Substitutions in a nanobody designed against an AMP-binding enzyme

The target is an AMP-binding enzyme from Enterobacterales, possibly a single domain of it: EAGEIEARLLQCHGVQGAVVIAREDSPGDTRLVAYLCARPEAELHPAALRQQLAGYLADYMIPSAFVTLDALPLTPNGKLDRQA

The starting nanobody (VHH), numbered sequentially along its chain: EVQLVESGGGLVQPGGSLRLSCAASGRTFSLIIMAWFRQAPGQEREFVAGIALDLNYPLYADSVRGRFTNSRDNSKNTLYLQMNSLRAEDTAVYYCAALDPRNSGNPKSASDFAYWGQGTLVTVSS

In silico complex, binder last:
Amino acid sequence: EAGEIEARLLQCHGVQGAVVIAREDSPGDTRLVAYLCARPEAELHPAALRQQLAGYLADYMIPSAFVTLDALPLTPNGKLDRQA
Amino acid sequence: EVQLVESGGGLVQPGGSLRLSCAASGRTFSLIIMAWFRQAPGQEREFVAGIALDLNYPLYADSVRGRFTNSRDNSKNTLYLQMNSLRAEDTAVYYCAALDPRNSGNPKSASDFAYWGQGTLVTVSS
Repeated sequence: EAGEIEARLLQCHGVQGAVVIAREDSPGDTRLVAYLCARPEAELHPAALRQQLAGYLADYMIPSAFVTLDALPLTPNGKLDRQA
Repeated sequence: EVQLVESGGGLVQPGGSLRLSCAASGRTFSLIIMAWFRQAPGQEREFVAGIALDLNYPLYADSVRGRFTNSRDNSKNTLYLQMNSLRAEDTAVYYCAALDPRNSGNPKSASDFAYWGQGTLVTVSS
């Protein structure tokens, strides 16, 4: 699921990278957070991203929050860097 | 329903160091970003440093990169800011801020944060 959402986000205008995290803030309260980085000079808008995703994804797969970062902590292979 | 309390501010000479703390209480497990902003007299609040909690990924403003370091103690829900090589232009009130999953946002934009502390004053005087 996360990979499918990430793939769709990468096809949205201006998105250079995307990592989707599922969180369980309390039992049964699962939320999706999308961490994004934008292409140079692009500006990402959560409402527009939700609308674009709604054309492809079921409502429960659409992230509840979109957080734009300068860069994503990815390995050279494109996977989330577990940190060092 | 999150409260943030800053501490650690004070008077320090240029080149000196301070460590700020931000203690979070309440529904802290829902937070996705914790950050430090600062505001000098007559200026808008500006982003200093932060952390994307899910990614354990630190963020720094260019003006502080290499001098300031985030760290945290998850067992106490506390964010620390170690400030080294302080300069006169670092003088400001420093605010802790937090963003939860109900808020989309840019962690460098103060207007996107829902929770704020009352601030702690840092004065760097030559």

All structures and binding effects here are model predictions, so experiments might show something different.

The first trial, S30G+S104R+G105Y in the binder's CDR1 and CDR3, reduces predicted binding relative to the starting design. Binder S104 rests against target P46 and F66 and hydrogen-bonds to R50 and the F66 backbone, whereas the much longer arginine only grazes F66. Binder Y105 keeps the glycine's backbone bonds, and position 30 stays peripheral. The loss at 104 is therefore a plausible cause, though it is not isolated.

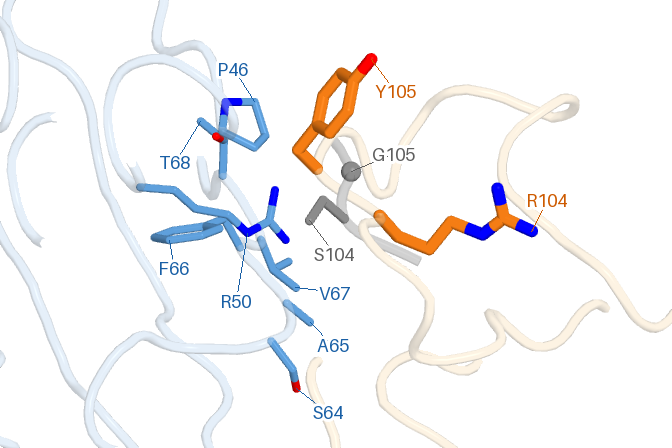
G105Y+S104R near target P46, R50, F66 and T68, with old side chains in gray, new ones in orange and target residues in blue. The close-ups each come from a single predicted structure, whose polar contacts are dashed; the text counts only contacts that most of the models share.

With I32T+Y57L, in CDR1 and CDR2, predicted binding is improved, and this variant becomes the current lead. Both side chains shrink: binder T32 keeps target V33 but gives up R23, and binder L57 keeps target P73 but gives up A71. The backbones of binder S30 and P101 gain hydrogen bonds to target R23 and R31, respectively, while the bond to target R50 is lost. The smaller residues may let the loops settle more favorably.

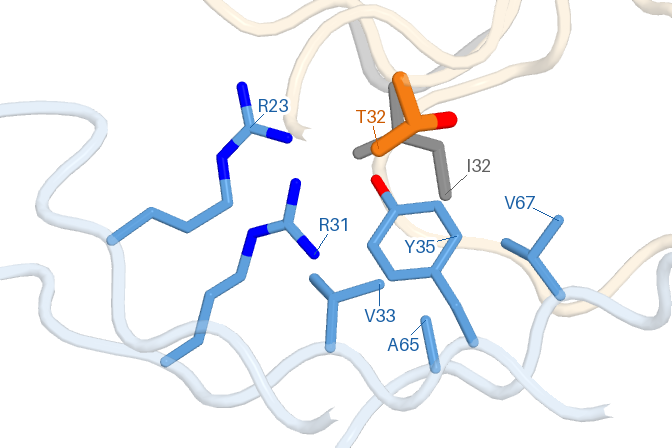
I32T among target R23, V33 and Y35.

I33Y, in CDR1, reduces predicted binding. The isoleucine sits against target V67, and the tyrosine reaches L69 as well. Contacts also appear elsewhere, so they do not explain the decline; the ring may simply be too bulky here.

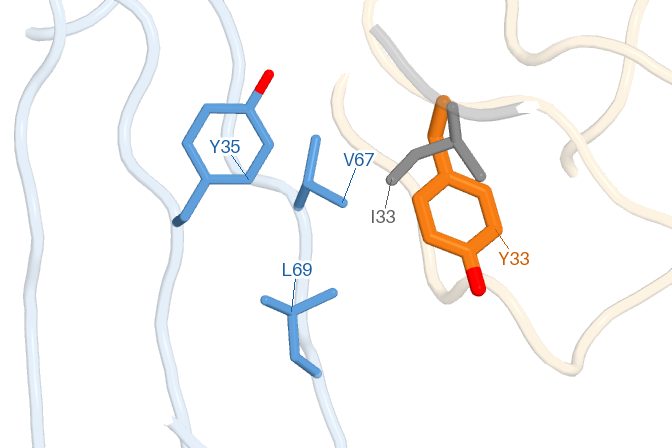
I33Y beside target Y35, V67 and L69.

The CDR3 substitution P101S improves predicted binding and is carried forward. Proline offers a backbone hydrogen bond to target R31. Serine instead touches target R23, hydrogen-bonds to D25 and bonds to S64 through its backbone. Serine has both a hydroxyl and a backbone NH, which proline lacks, and these donors probably suit this polar patch.

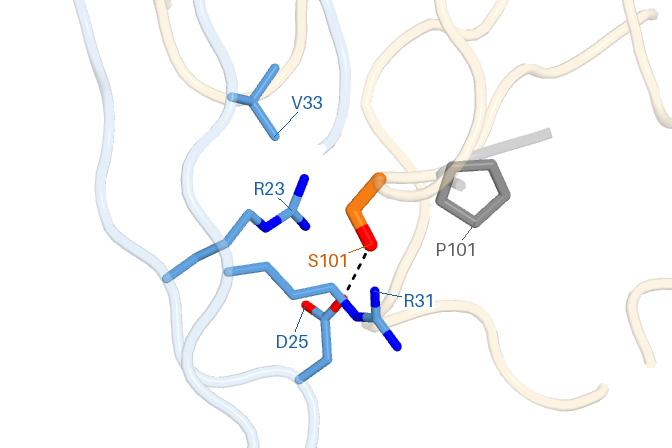
P101S with target R23, D25 and R31.

Predicted binding is greatly reduced by L31I+L55D+L59P, in CDR1 and CDR2. The variant cannot be placed reliably on the target, so its contacts are unknown. In the current lead, binder L55 lies against target I21, Y35 and L80, a hydrophobic surface where a carboxylate would be costly to bury. Proline could also distort the binder where L59 meets target L69.

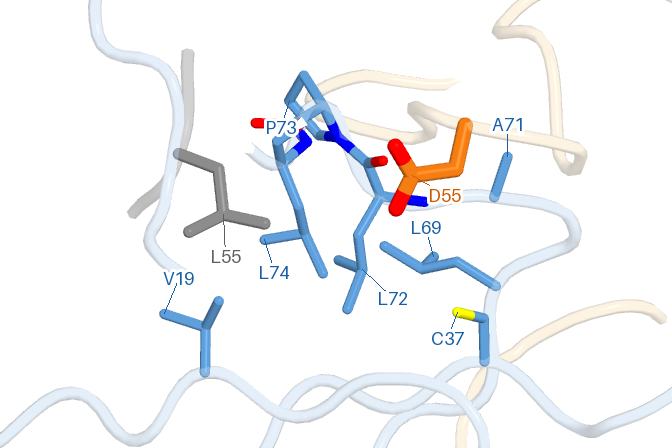
L55D, laid onto the earlier design's pose, near target V19, L69, L72 and P73.

R102G, in CDR3, leaves predicted binding essentially unchanged and is not kept. The arginine leans on target R31, while glycine only brushes S64 and A65. This side chain appears dispensable, perhaps because contact between two positive residues brings little net benefit.

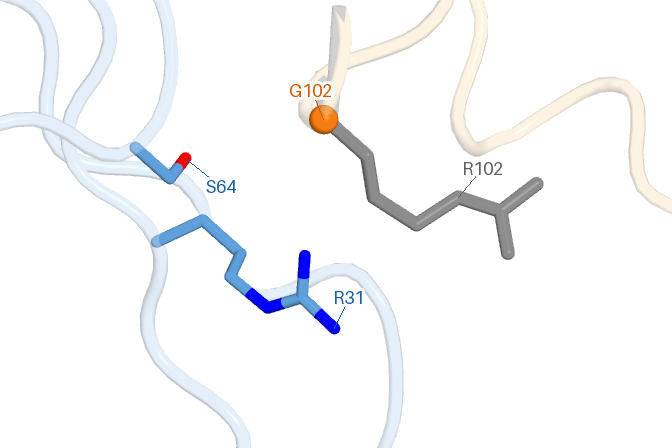
R102G next to target R31 and S64.

F29V+L31F+L57I, in CDR1 and CDR2, makes little difference to predicted binding, and the current lead stands. Binder positions 29 and 31 still hydrogen-bond to target R23 through their backbones, which may explain their tolerance of different side chains. Binder V29 and I57 also preserve the contacts with target D25 and P73, respectively.

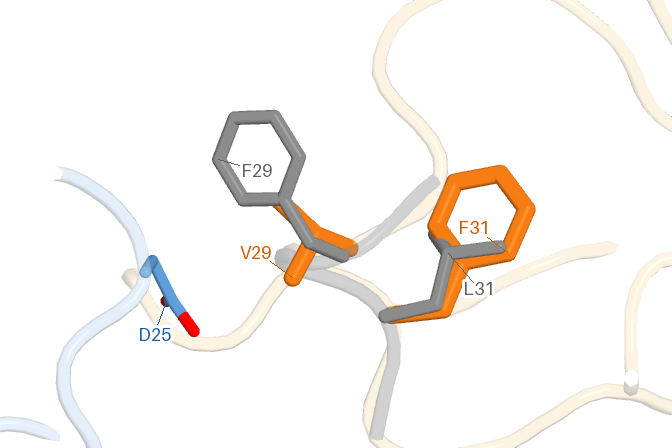
F29V+L31F with target D25.

F29K+D54L+G105V, spanning all three CDRs, sharply reduces predicted binding. Binder D54 forms a salt bridge with target R23 and a side-chain hydrogen bond to Y35; leucine occupies the site but can make neither. Binder K29 loses the backbone bond to target R23, and binder V105 trades backbone pairing with target F66 and T68 for contact with P46. Any of these polar losses could contribute.

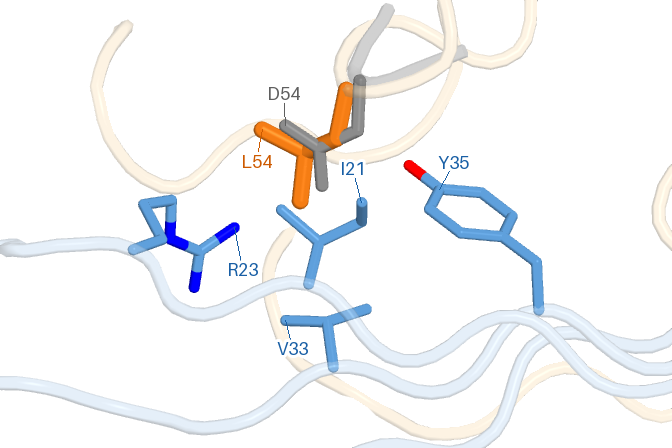
D54L among target I21, R23, V33 and Y35.

For F29L+D54I+N103I, again one substitution per CDR, predicted binding is greatly reduced. Binder I54 lies against target I21, R23 and Y35 without the salt bridge or hydrogen bond. Binder L29 keeps its backbone bond but leaves target D25, and position 103 stays marginal. Together with the preceding trial, this suggests that a hydrophobic residue cannot replace binder D54, although neither trial changes it alone.

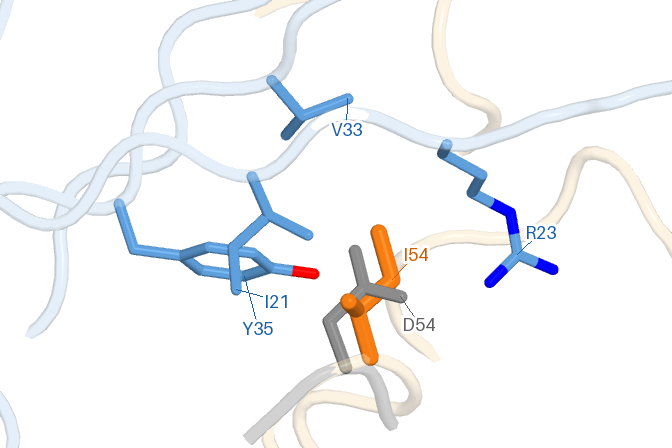
D54I among target I21, R23, V33 and Y35.

S30A+L55I+R102N, across the three CDRs, leaves predicted binding about the same and is not adopted. Binder I55 covers target I21, Y35 and L80 as leucine does, consistent with a conservative hydrophobic exchange. New hydrogen bonds, from the binder A30 backbone to target R23 and from binder N102 to target R31, bring no evident net gain.

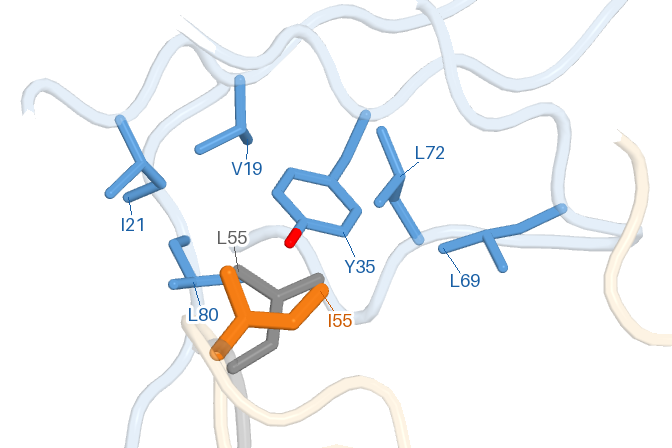
L55I with target I21, Y35 and L80.

Predicted binding is reduced with I33M+R102Y, in CDR1 and CDR3. Binder Y102 maintains contact with target R31, but M33 only skims target V67 and L69, and binder P107 also loses target V67. As tyrosine at 33 is unfavorable too, the compact, branched isoleucine may fit this spot better than longer residues.

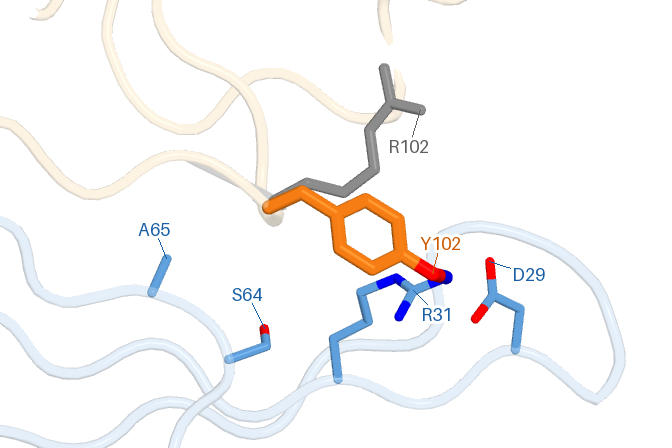
R102Y near target D29, R31 and S64.

F29S+N103T+F113M, in CDR1 and CDR3, improves predicted binding and becomes the current lead. Binder S29 keeps the backbone bond to target R23 and replaces the phenylalanine's contact with target D25 by a hydrogen bond to that residue's backbone. Binder position 103 still scarcely reaches target A65, and 113 has no persistent target contact before or after. The new bond is the most direct explanation, but indirect effects of the other substitutions remain possible.

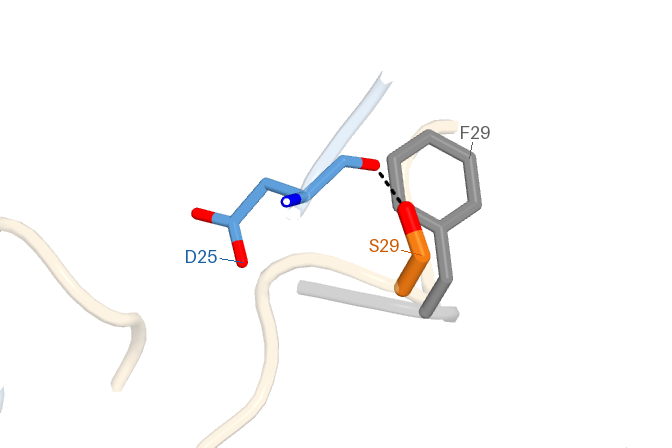
F29S beside target D25.

With N56G+K108R, in CDR2 and CDR3, predicted binding is effectively unchanged, and neither substitution is retained. Arginine reproduces the lysine's salt bridge to target D70, so either positive residue seems to serve. Glycine removes only a glancing contact with target A84.

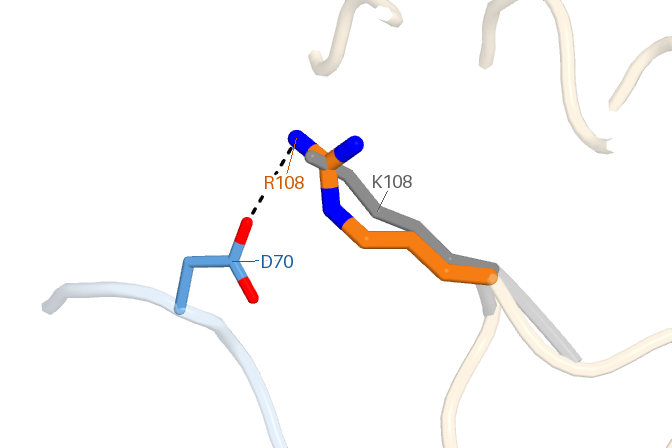
K108R beside target D70.

S104D, in CDR3, has no clear effect on predicted binding, so serine stays. Aspartate preserves the contacts with target P46 and F66 and the hydrogen bond to the F66 backbone. It adds a salt bridge to target R50, whose benefit may be offset by the cost of stripping water from the charges.

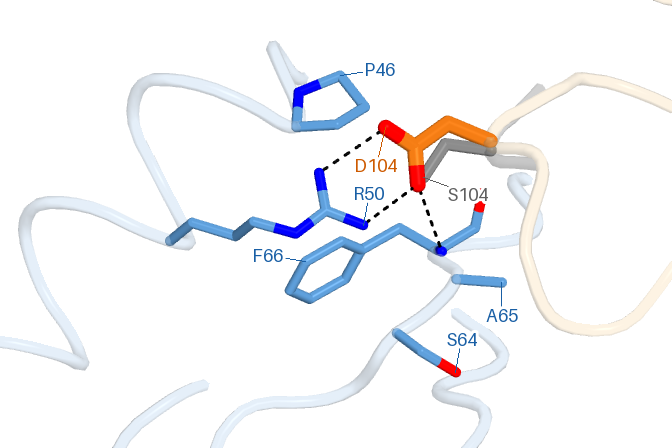
S104D with target P46, R50 and F66.

S30Y+N56R+S104V, one in each CDR, strongly reduces predicted binding. Valine still touches target P46 and F66 but has no polar group to bond to the F66 backbone. Binder Y30 gains a hydrogen bond to target S26, and binder R56 makes no lasting contact. The missing bond at 104 probably contributes, though it need not account for the whole drop.

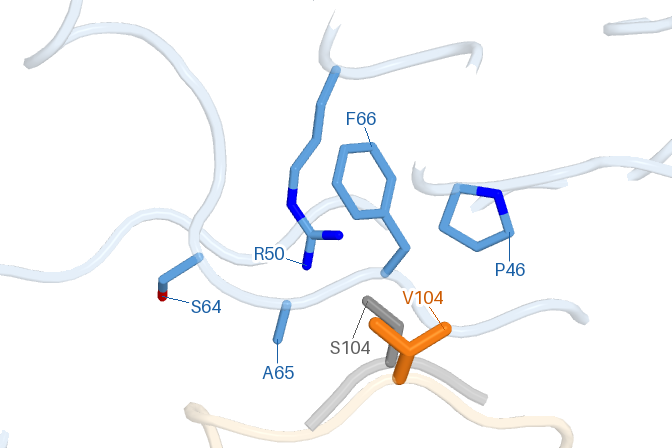
S104V with target P46, R50 and F66.

On its own, the CDR3 substitution S104G reduces predicted binding. Glycine loses the hydrogen bond and the close fit against target P46 and F66, retaining only faint contact with target residues 65 to 67. This supports a role for the serine side chain, although added loop flexibility may also matter.

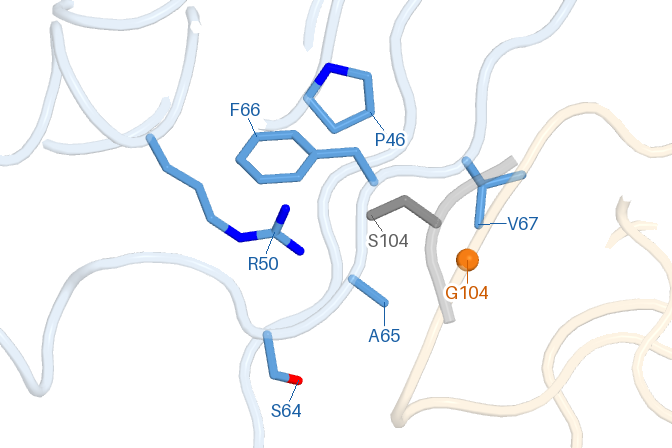
S104G with target P46, A65, F66 and V67.

The best design carries F29S+I32T+Y57L+P101S+N103T+F113M. Its predicted binding is greatly improved over the start, and its interface is modelled with confidence.

Its sequence is: EVQLVESGGGLVQPGGSLRLSCAASGRTSSLTIMAWFRQAPGQEREFVAGIALDLNLPLYADSVRGRFTNSRDNSKNTLYLQMNSLRAEDTAVYYCAALDSRTSGNPKSASDMAYWGQGTLVTVSS

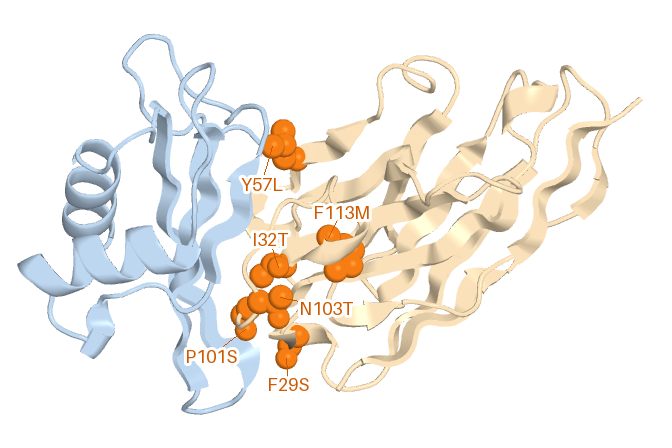
The final complex, with the target in pale blue, the binder in pale orange and side chains that differ from the start as orange spheres.

The predictions favor a binder that satisfies the target's polar groups around R23 and D25. This means aspartate at binder position 54 to engage target R23 and Y35, backbone bonds from positions 29 and 31, and serine at 101. Serine at 29, threonine at 32 and leucine at 57 are also favored, though only as parts of combined substitutions. In CDR3, the models prefer a small polar residue at 104, serine or aspartate, that bonds to the target F66 backbone. They also retain the backbone pairing of binder G105 with target F66 and T68, and a positive residue at 108 facing target D70.

At the hydrophobic contacts, the predictions favor isoleucine at binder position 33 against target V67, and leucine or isoleucine at 55 against target I21 and Y35. They disfavor tyrosine at 33 and glycine at 104. On the less direct evidence of combined substitutions, they also argue against methionine at 33, hydrophobic residues at 54, aspartate at 55, and valine or arginine at 104.